# Designing a minibinder against Bacillus RimI

The target is the ribosomal protein S18 acetylase RimI from Bacillus.

Target sequence: MIRKLSPSSIEEATKILEVQIPAYKIEAQYLENNSIPRLYDTITDIQNCNEVFYGYFIDDTLAGFISFLNEDDVVDIHRLVVSPTYFHRGIATALLQHLFQLHEETTNYIVQTGKKNAPAISLYKKYNFIETKEIPLPDGLVLVQLTKLK

Starting minibinder: MSEPKRQFEARLARIYQLLLERYERRFRAANGGELSPEDRREIERLASRDLRFYARVLRRAFN

This is the structural model for those sequences.
Amino acid sequence: MIRKLSPSSIEEATKILEVQIPAYKIEAQYLENNSIPRLYDTITDIQNCNEVFYGYFIDDTLAGFISFLNEDDVVDIHRLVVSPTYFHRGIATALLQHLFQLHEETTNYIVQTGKKNAPAISLYKKYNFIETKEIPLPDGLVLVQLTKLK
Amino acid sequence: MSEPKRQFEARLARIYQLLLERYERRFRAANGGELSPEDRREIERLASRDLRFYARVLRRAFN
């Protein structure tokens, strides 16, 4: 069901990208934003990113994954990605809940997303994340940081 | 090079030009309109620093 992935493995990095790229193609179309960097990640980029990955499997198929960096008592969520084939099955919720089970209750979490990404923001707020910072970019794009404390 | 990568690099280039323009305005306002070679180096240093920050947050933002 949910298990730790080995991003250094070519086989597992390939599975990660097979989920990641189609998911971001859908997001790019929805947001009319084709400059999403995760669309051009390579196997080497996954192998070298130093993030911890957990995958949601349906049988032998990777249906979604979450990645994060862990520094002291702060978990920095870097990716939460679900295959378009498996949308609307609660996979993102399950991955996020699994992340909380891996850490002490005193752990703080942060995540960044686009301010226009209402579905992601709504999901994070359901799990007691709050918007703590806006990051306006010079070209008009606005990113938000959400934080879950204690 | 893939189309999304070209578009991302073009976005970073546009952001860099906007940063240069903003820092140039600040320096000209402070210096009576002219920029010394030292001012130009500092403008480029500040714009590059800010670009690195924005590139980093953009690479992870679409979650």

All structures and binding outcomes here are computed predictions, and none has been measured.

## Trial 1: Y54L

Y54L is expected to reduce affinity. In the starting design, Y54 on binder helix 2 rests against target L137 and P138, whereas the leucine variant cannot be placed reliably. A broad aromatic ring probably covers this nonpolar patch better. The starting design remains the template.

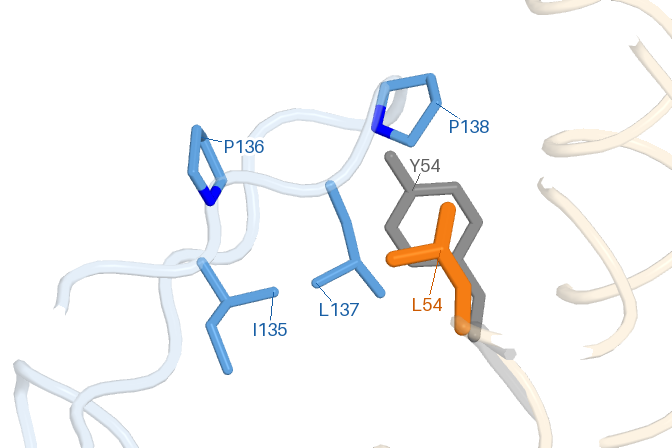
Y54L beside target I135, P136, L137 and P138, with the old side chain gray, the new one orange and target residues blue. Here and below, any dashes link polar atoms that lie close in one sampled model; some don't hold up in repeat predictions, and the text doesn't count them.

## Trial 2: P4S/Q7H/R11Y

P4S/Q7H/R11Y is predicted to be beneficial and becomes the template. On binder helix 1, position 4 leaves target L39 and position 7 leaves target N34 and S35, both now meeting target Y40. Binder Y11 replaces arginine's salt bridge to target D139 with a hydrogen bond, keeps the bond to N33, and lies against S35 instead of bonding to it.

Elsewhere, binder Y54 gains a hydrogen bond to the target P136 backbone, while binder K5 and F8 leave target Y40. Tyrosine may suit position 11 by combining packing with hydrogen bonding, but none of the changes is tested alone.

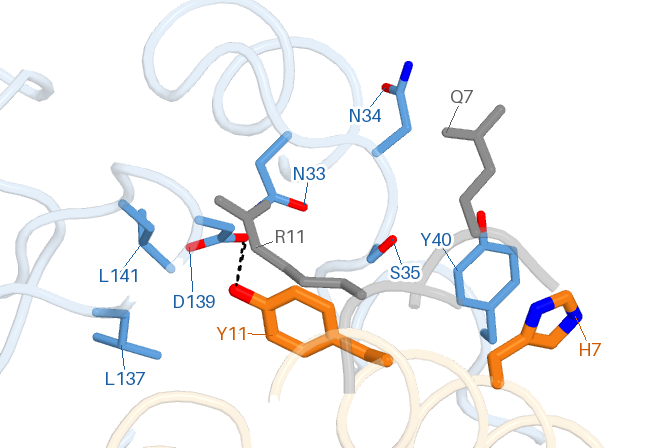
R11Y and Q7H with target N33, N34, S35, Y40 and D139.

## Trial 3: E3L/Y11F/F62V

E3L/Y11F/F62V is expected to reduce affinity sharply, so the template stays. Binder E3 only grazes the target, but Y11F removes the hydroxyl that bonds to target N33 and D139. F62V shrinks a side chain in the binder's tail that nestles among target L31, I36, P37, L141 and L143. Either loss could explain why no dependable binding mode emerges.

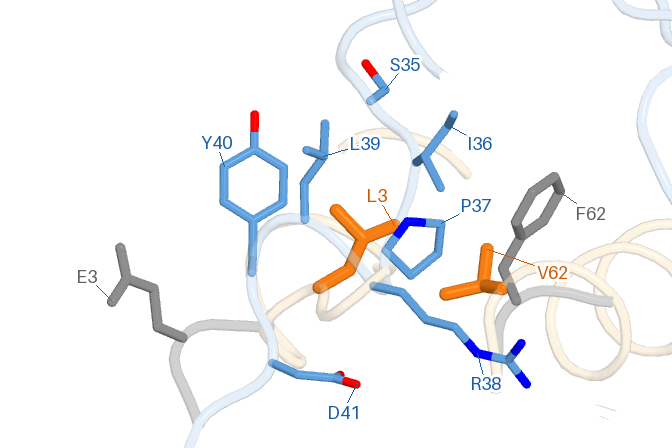
F62V and E3L, laid onto the template's pose, with target I36, P37, R38 and Y40.

## Trial 4: H7I/L58I/R60A

H7I/L58I/R60A is predicted to be deleterious and is dropped. Binder I7 still meets target Y40, and I58 still meets target L137. Alanine at binder position 60 cannot form the salt bridge to target D76, and binder Y11 loses its hydrogen bond to target N33. These lost polar contacts are plausible causes.

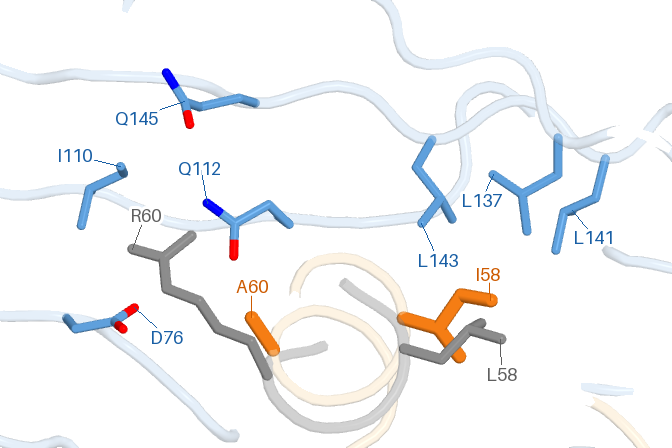
R60A and L58I near target D76, Q112 and L137.

## Trial 5: Y54E/L58M/N63Q

With Y54E/L58M/N63Q, affinity is expected to fall steeply, and the template is retained. In it, binder Y54 and L58 cover target L137, and the backbone of binder N63 bonds to target R38. The variant's placement is uncertain. A charged glutamate against nonpolar target L137 and P138 is a likely liability, though the other changes may contribute.

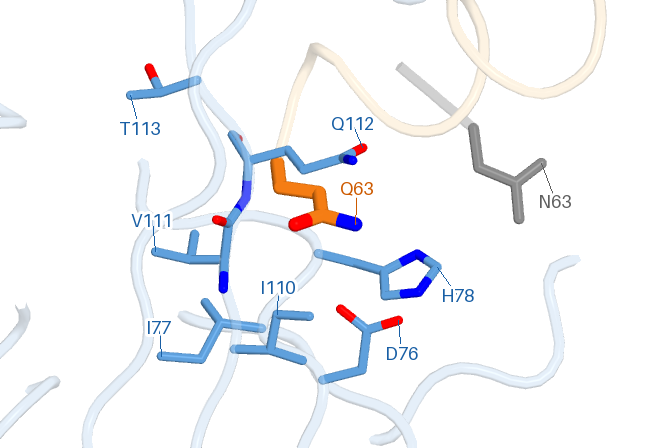
N63Q, laid onto the template's pose, near target D76, H78 and Q112.

## Trial 6: S4E/Y54N/A61R

S4E/Y54N/A61R is predicted to be strongly deleterious and is not kept. With no trustworthy complex, only the old contacts offer clues. Binder Y54 again loses its ring, S4E puts a charge beside target Y40, and A61R brings a long side chain to where a small alanine meets target Q112. Lost packing or crowding could be responsible.

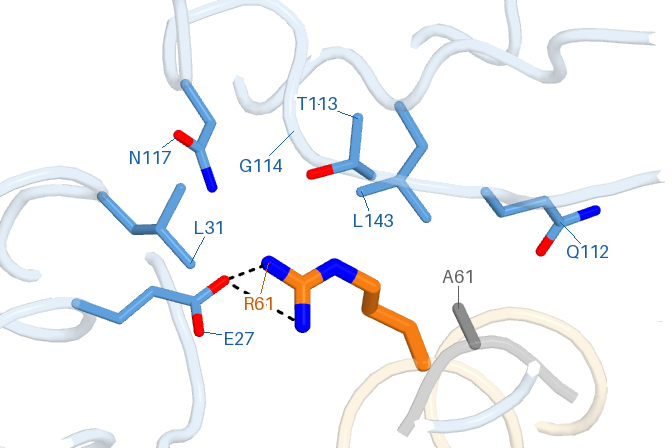
A61R among target E27, L31, Q112 and T113.

## Trial 7: S4Y/R60E/F62Y

S4Y/R60E/F62Y is expected to reduce affinity greatly, leaving the template in place. The variant has no well-defined bound position. On the binder, S4Y adds bulk near target Y40, R60E may repel target D76, and F62Y introduces a hydroxyl into a mostly hydrophobic pocket. Their effects cannot be separated.

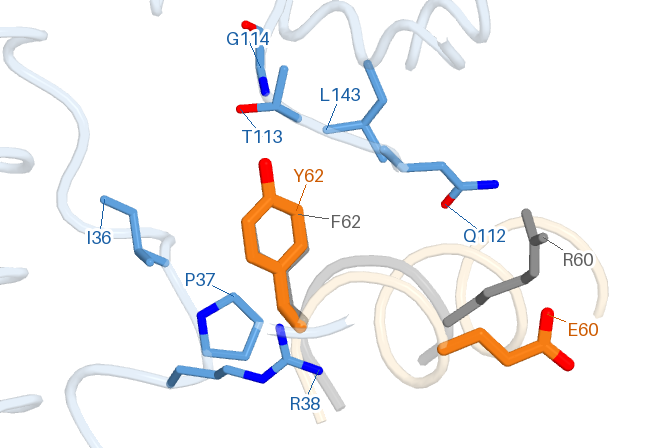
F62Y and R60E with target I36, P37, R38, Q112 and L143.

## Trial 8: H7V/L18R/L58M

H7V/L18R/L58M is predicted to be highly deleterious and is discarded. Each position keeps its target partners: V7 has Y40, R18 has P138 and D139, and M58 has L137 while adding L141. Binder Y11 loses its bond to target N33, as in trial 4, but the contacts do not readily explain so large a drop.

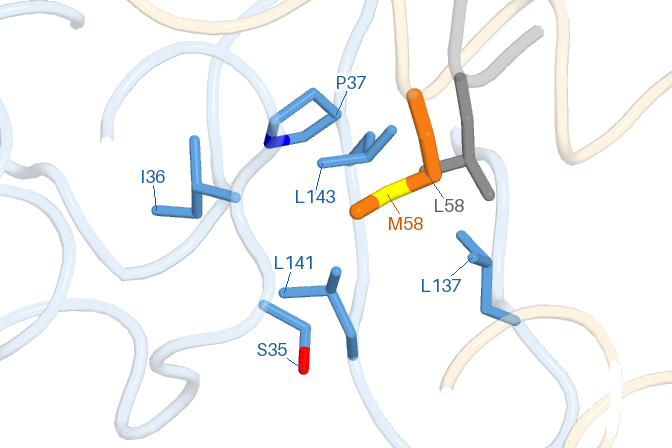
L58M near target I36, L137, L141 and L143.

## Trial 9: A61G

The single change A61G is expected to enhance affinity, giving a new template. Alanine's packing against target Q112 gives way to a hydrogen bond from the glycine backbone. Binder F62 also reaches Q112, giving up target P37 and R38, and binder N63 forms a backbone-to-backbone bond with Q112. Glycine's flexibility probably lets the tail settle along this target strand.

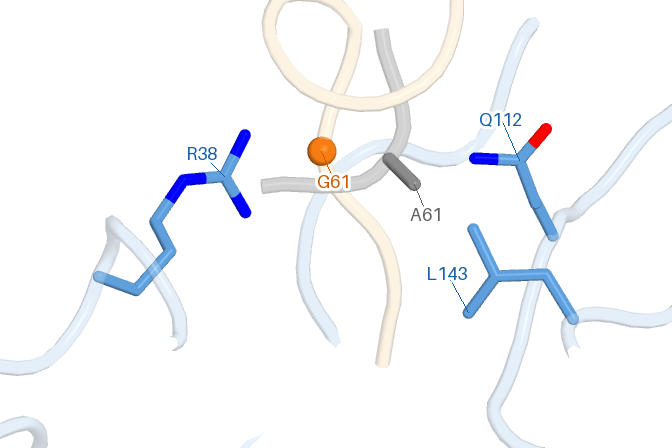
A61G with target R38, Q112 and L143.

## Trial 10: L19F/R22F/N63M

For L19F/R22F/N63M, the prediction is a large loss of affinity, so the template holds. Binder L19 and R22 both touch target P138, where two phenyl rings may fit poorly. Methionine also lacks the amide with which binder N63 bonds to target Y124. Both explanations are tentative, since the variant cannot be positioned with confidence.

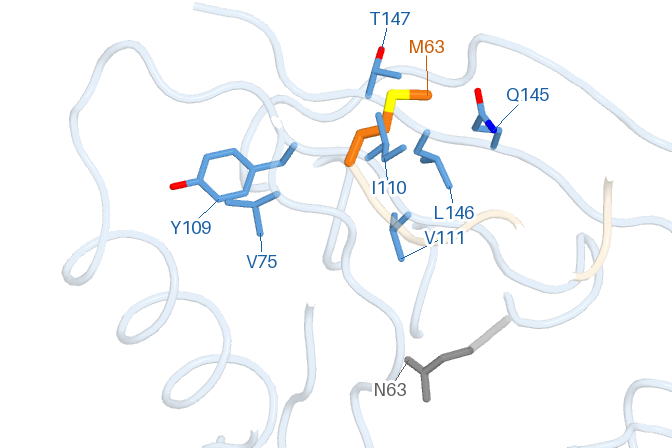
N63M, laid onto the template's pose, near target V75, Y109, I110 and V111.

## Trial 11: N63D

N63D is predicted to be neutral, and the template is unchanged. Binder D63 keeps the bonds to target Q112 and Y124 and adds bonds to T113 and the L80 backbone. Among other shifts, the backbones of binder G61 and F62 lose their bonds to target Q112 and Y24, respectively. Gains and losses may cancel.

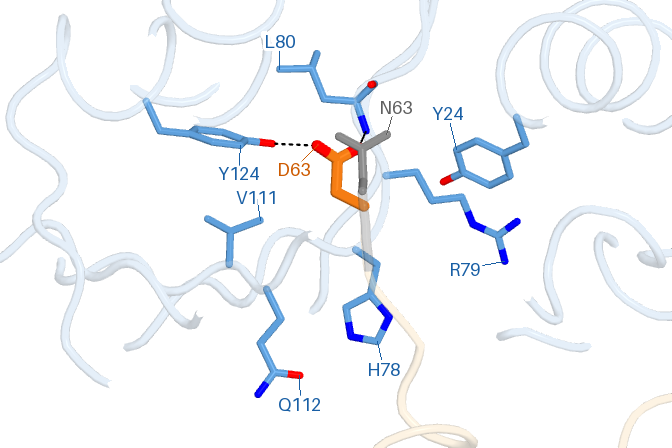
N63D among target R79, L80, Q112 and Y124.

## Trial 12: I15L

I15L is expected to leave affinity about the same and is not adopted. Either side chain on binder helix 1 lies against target P138 and D139, suggesting that this spot tolerates different branching at the same size.

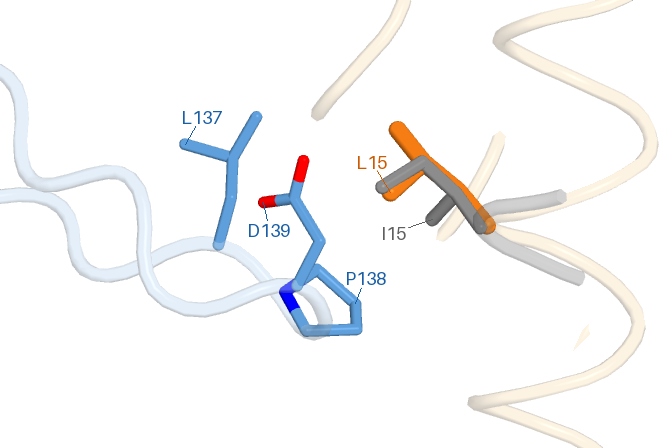
I15L beside target L137, P138 and D139.

## Trial 13: Y11R/R22Y/F53H

Y11R/R22Y/F53H is predicted to be severely deleterious and is set aside. No reliable complex is obtained. R22Y alters a binder contact with target P138, and F53H puts a more polar ring against target I135. The starting design accommodates R11, so that reversion alone may not explain the result.

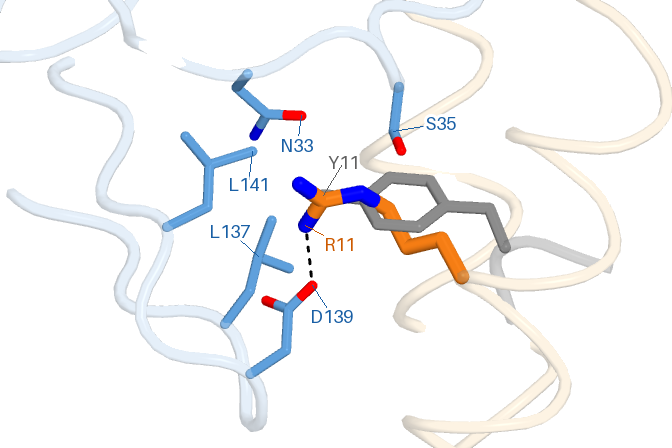
Y11R with target N33, S35 and D139.

## Trial 14: F8N/Y11A/R60K

F8N/Y11A/R60K is expected to reduce affinity drastically, and the template stands. Binder helix 1 loses the rings that meet target P37, S35 and D139, which may be why its placement becomes uncertain. Lysine at binder position 60 keeps the positive charge but might not reproduce arginine's pairing with target D76.

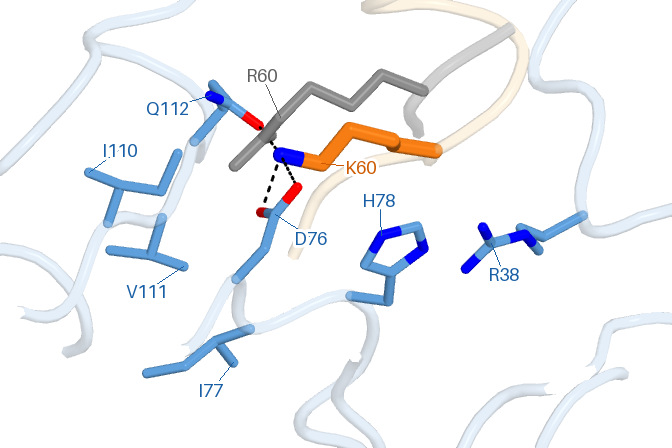
R60K near target D76, H78 and Q112.

## Trial 15: Y11N/L58V/N63I

Y11N/L58V/N63I is predicted to be strongly deleterious and is not carried forward. Binder N11 may be too short to span target N33 and D139, V58 offers less surface to target L137, and the I63 side chain cannot hydrogen-bond to target Y124. The modelled complex is too uncertain to confirm any of these.

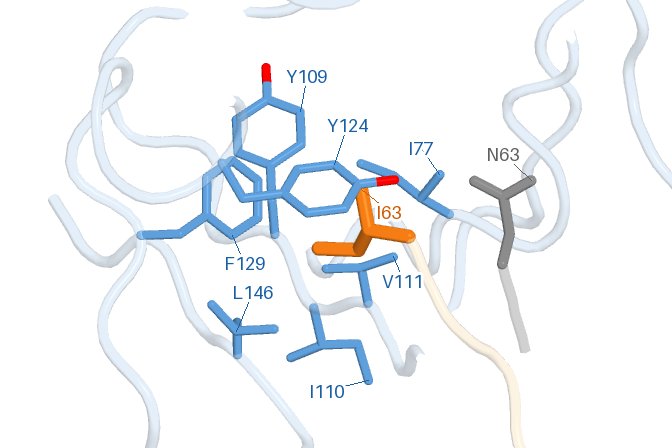
N63I, laid onto the template's pose, near target I77, V111 and Y124.

## Trial 16: K5E/R56K/N63D

Together, K5E/R56K/N63D are expected to enhance affinity, and all enter the template. Binder D63 bonds much as in trial 11, now also touching target R79 and pairing with the H78 backbone. Binder positions 5 and 56 make no lasting target contact before or after. Since N63D alone is neutral, the gain appears to need K5E, R56K or both, though the contacts do not show why.

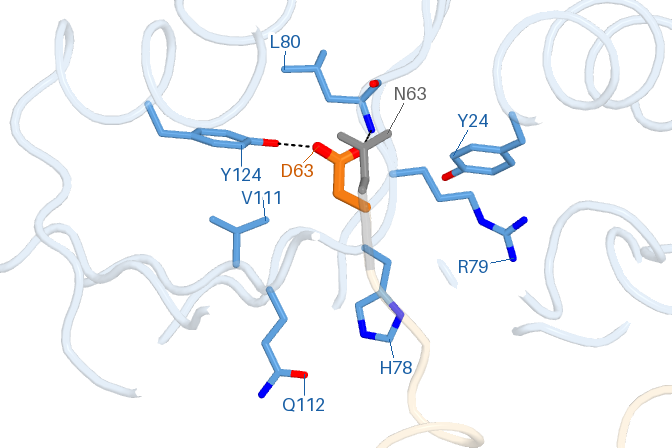
N63D with target H78, R79, L80, Q112 and Y124.

## The final design

The best design carries P4S/K5E/Q7H/R11Y/R56K/A61G/N63D. It is predicted to bind far better than the start, with a confidently modelled interface.

Final sequence: MSESERHFEAYLARIYQLLLERYERRFRAANGGELSPEDRREIERLASRDLRFYAKVLRRGFD

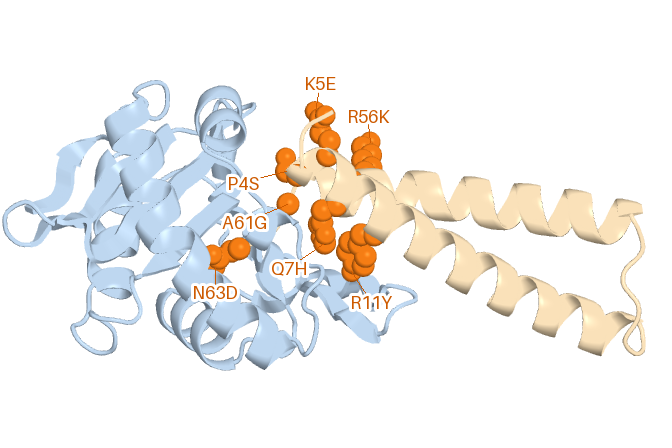
The final complex, with the target pale blue, the binder pale orange and side chains that differ from the start as orange spheres.

## What RimI wants from a binder

The predictions favor a largely nonpolar surface over target I135 to D139, supplied by binder I15, L18, L19, F53, Y54, V57 and L58. Tyrosine is preferred to leucine at 54, while 15 accepts isoleucine or leucine. On helix 1, the favored designs place H7 against target Y40, F8 against target P37, and a hydrogen-bonding Y11 between target N33 and D139.

At the binder's C-terminal end, they favor R60 opposite target D76, a flexible G61, F62 in the hydrophobic pocket, and asparagine or aspartate at 63 to bond with target Y124.

They disfavor removing the rings at 11, 54 or 62, neutralizing or reversing the charge at 60, and making 63 hydrophobic. Apart from Y54L, these warnings rest on combined changes and are less certain for any one position.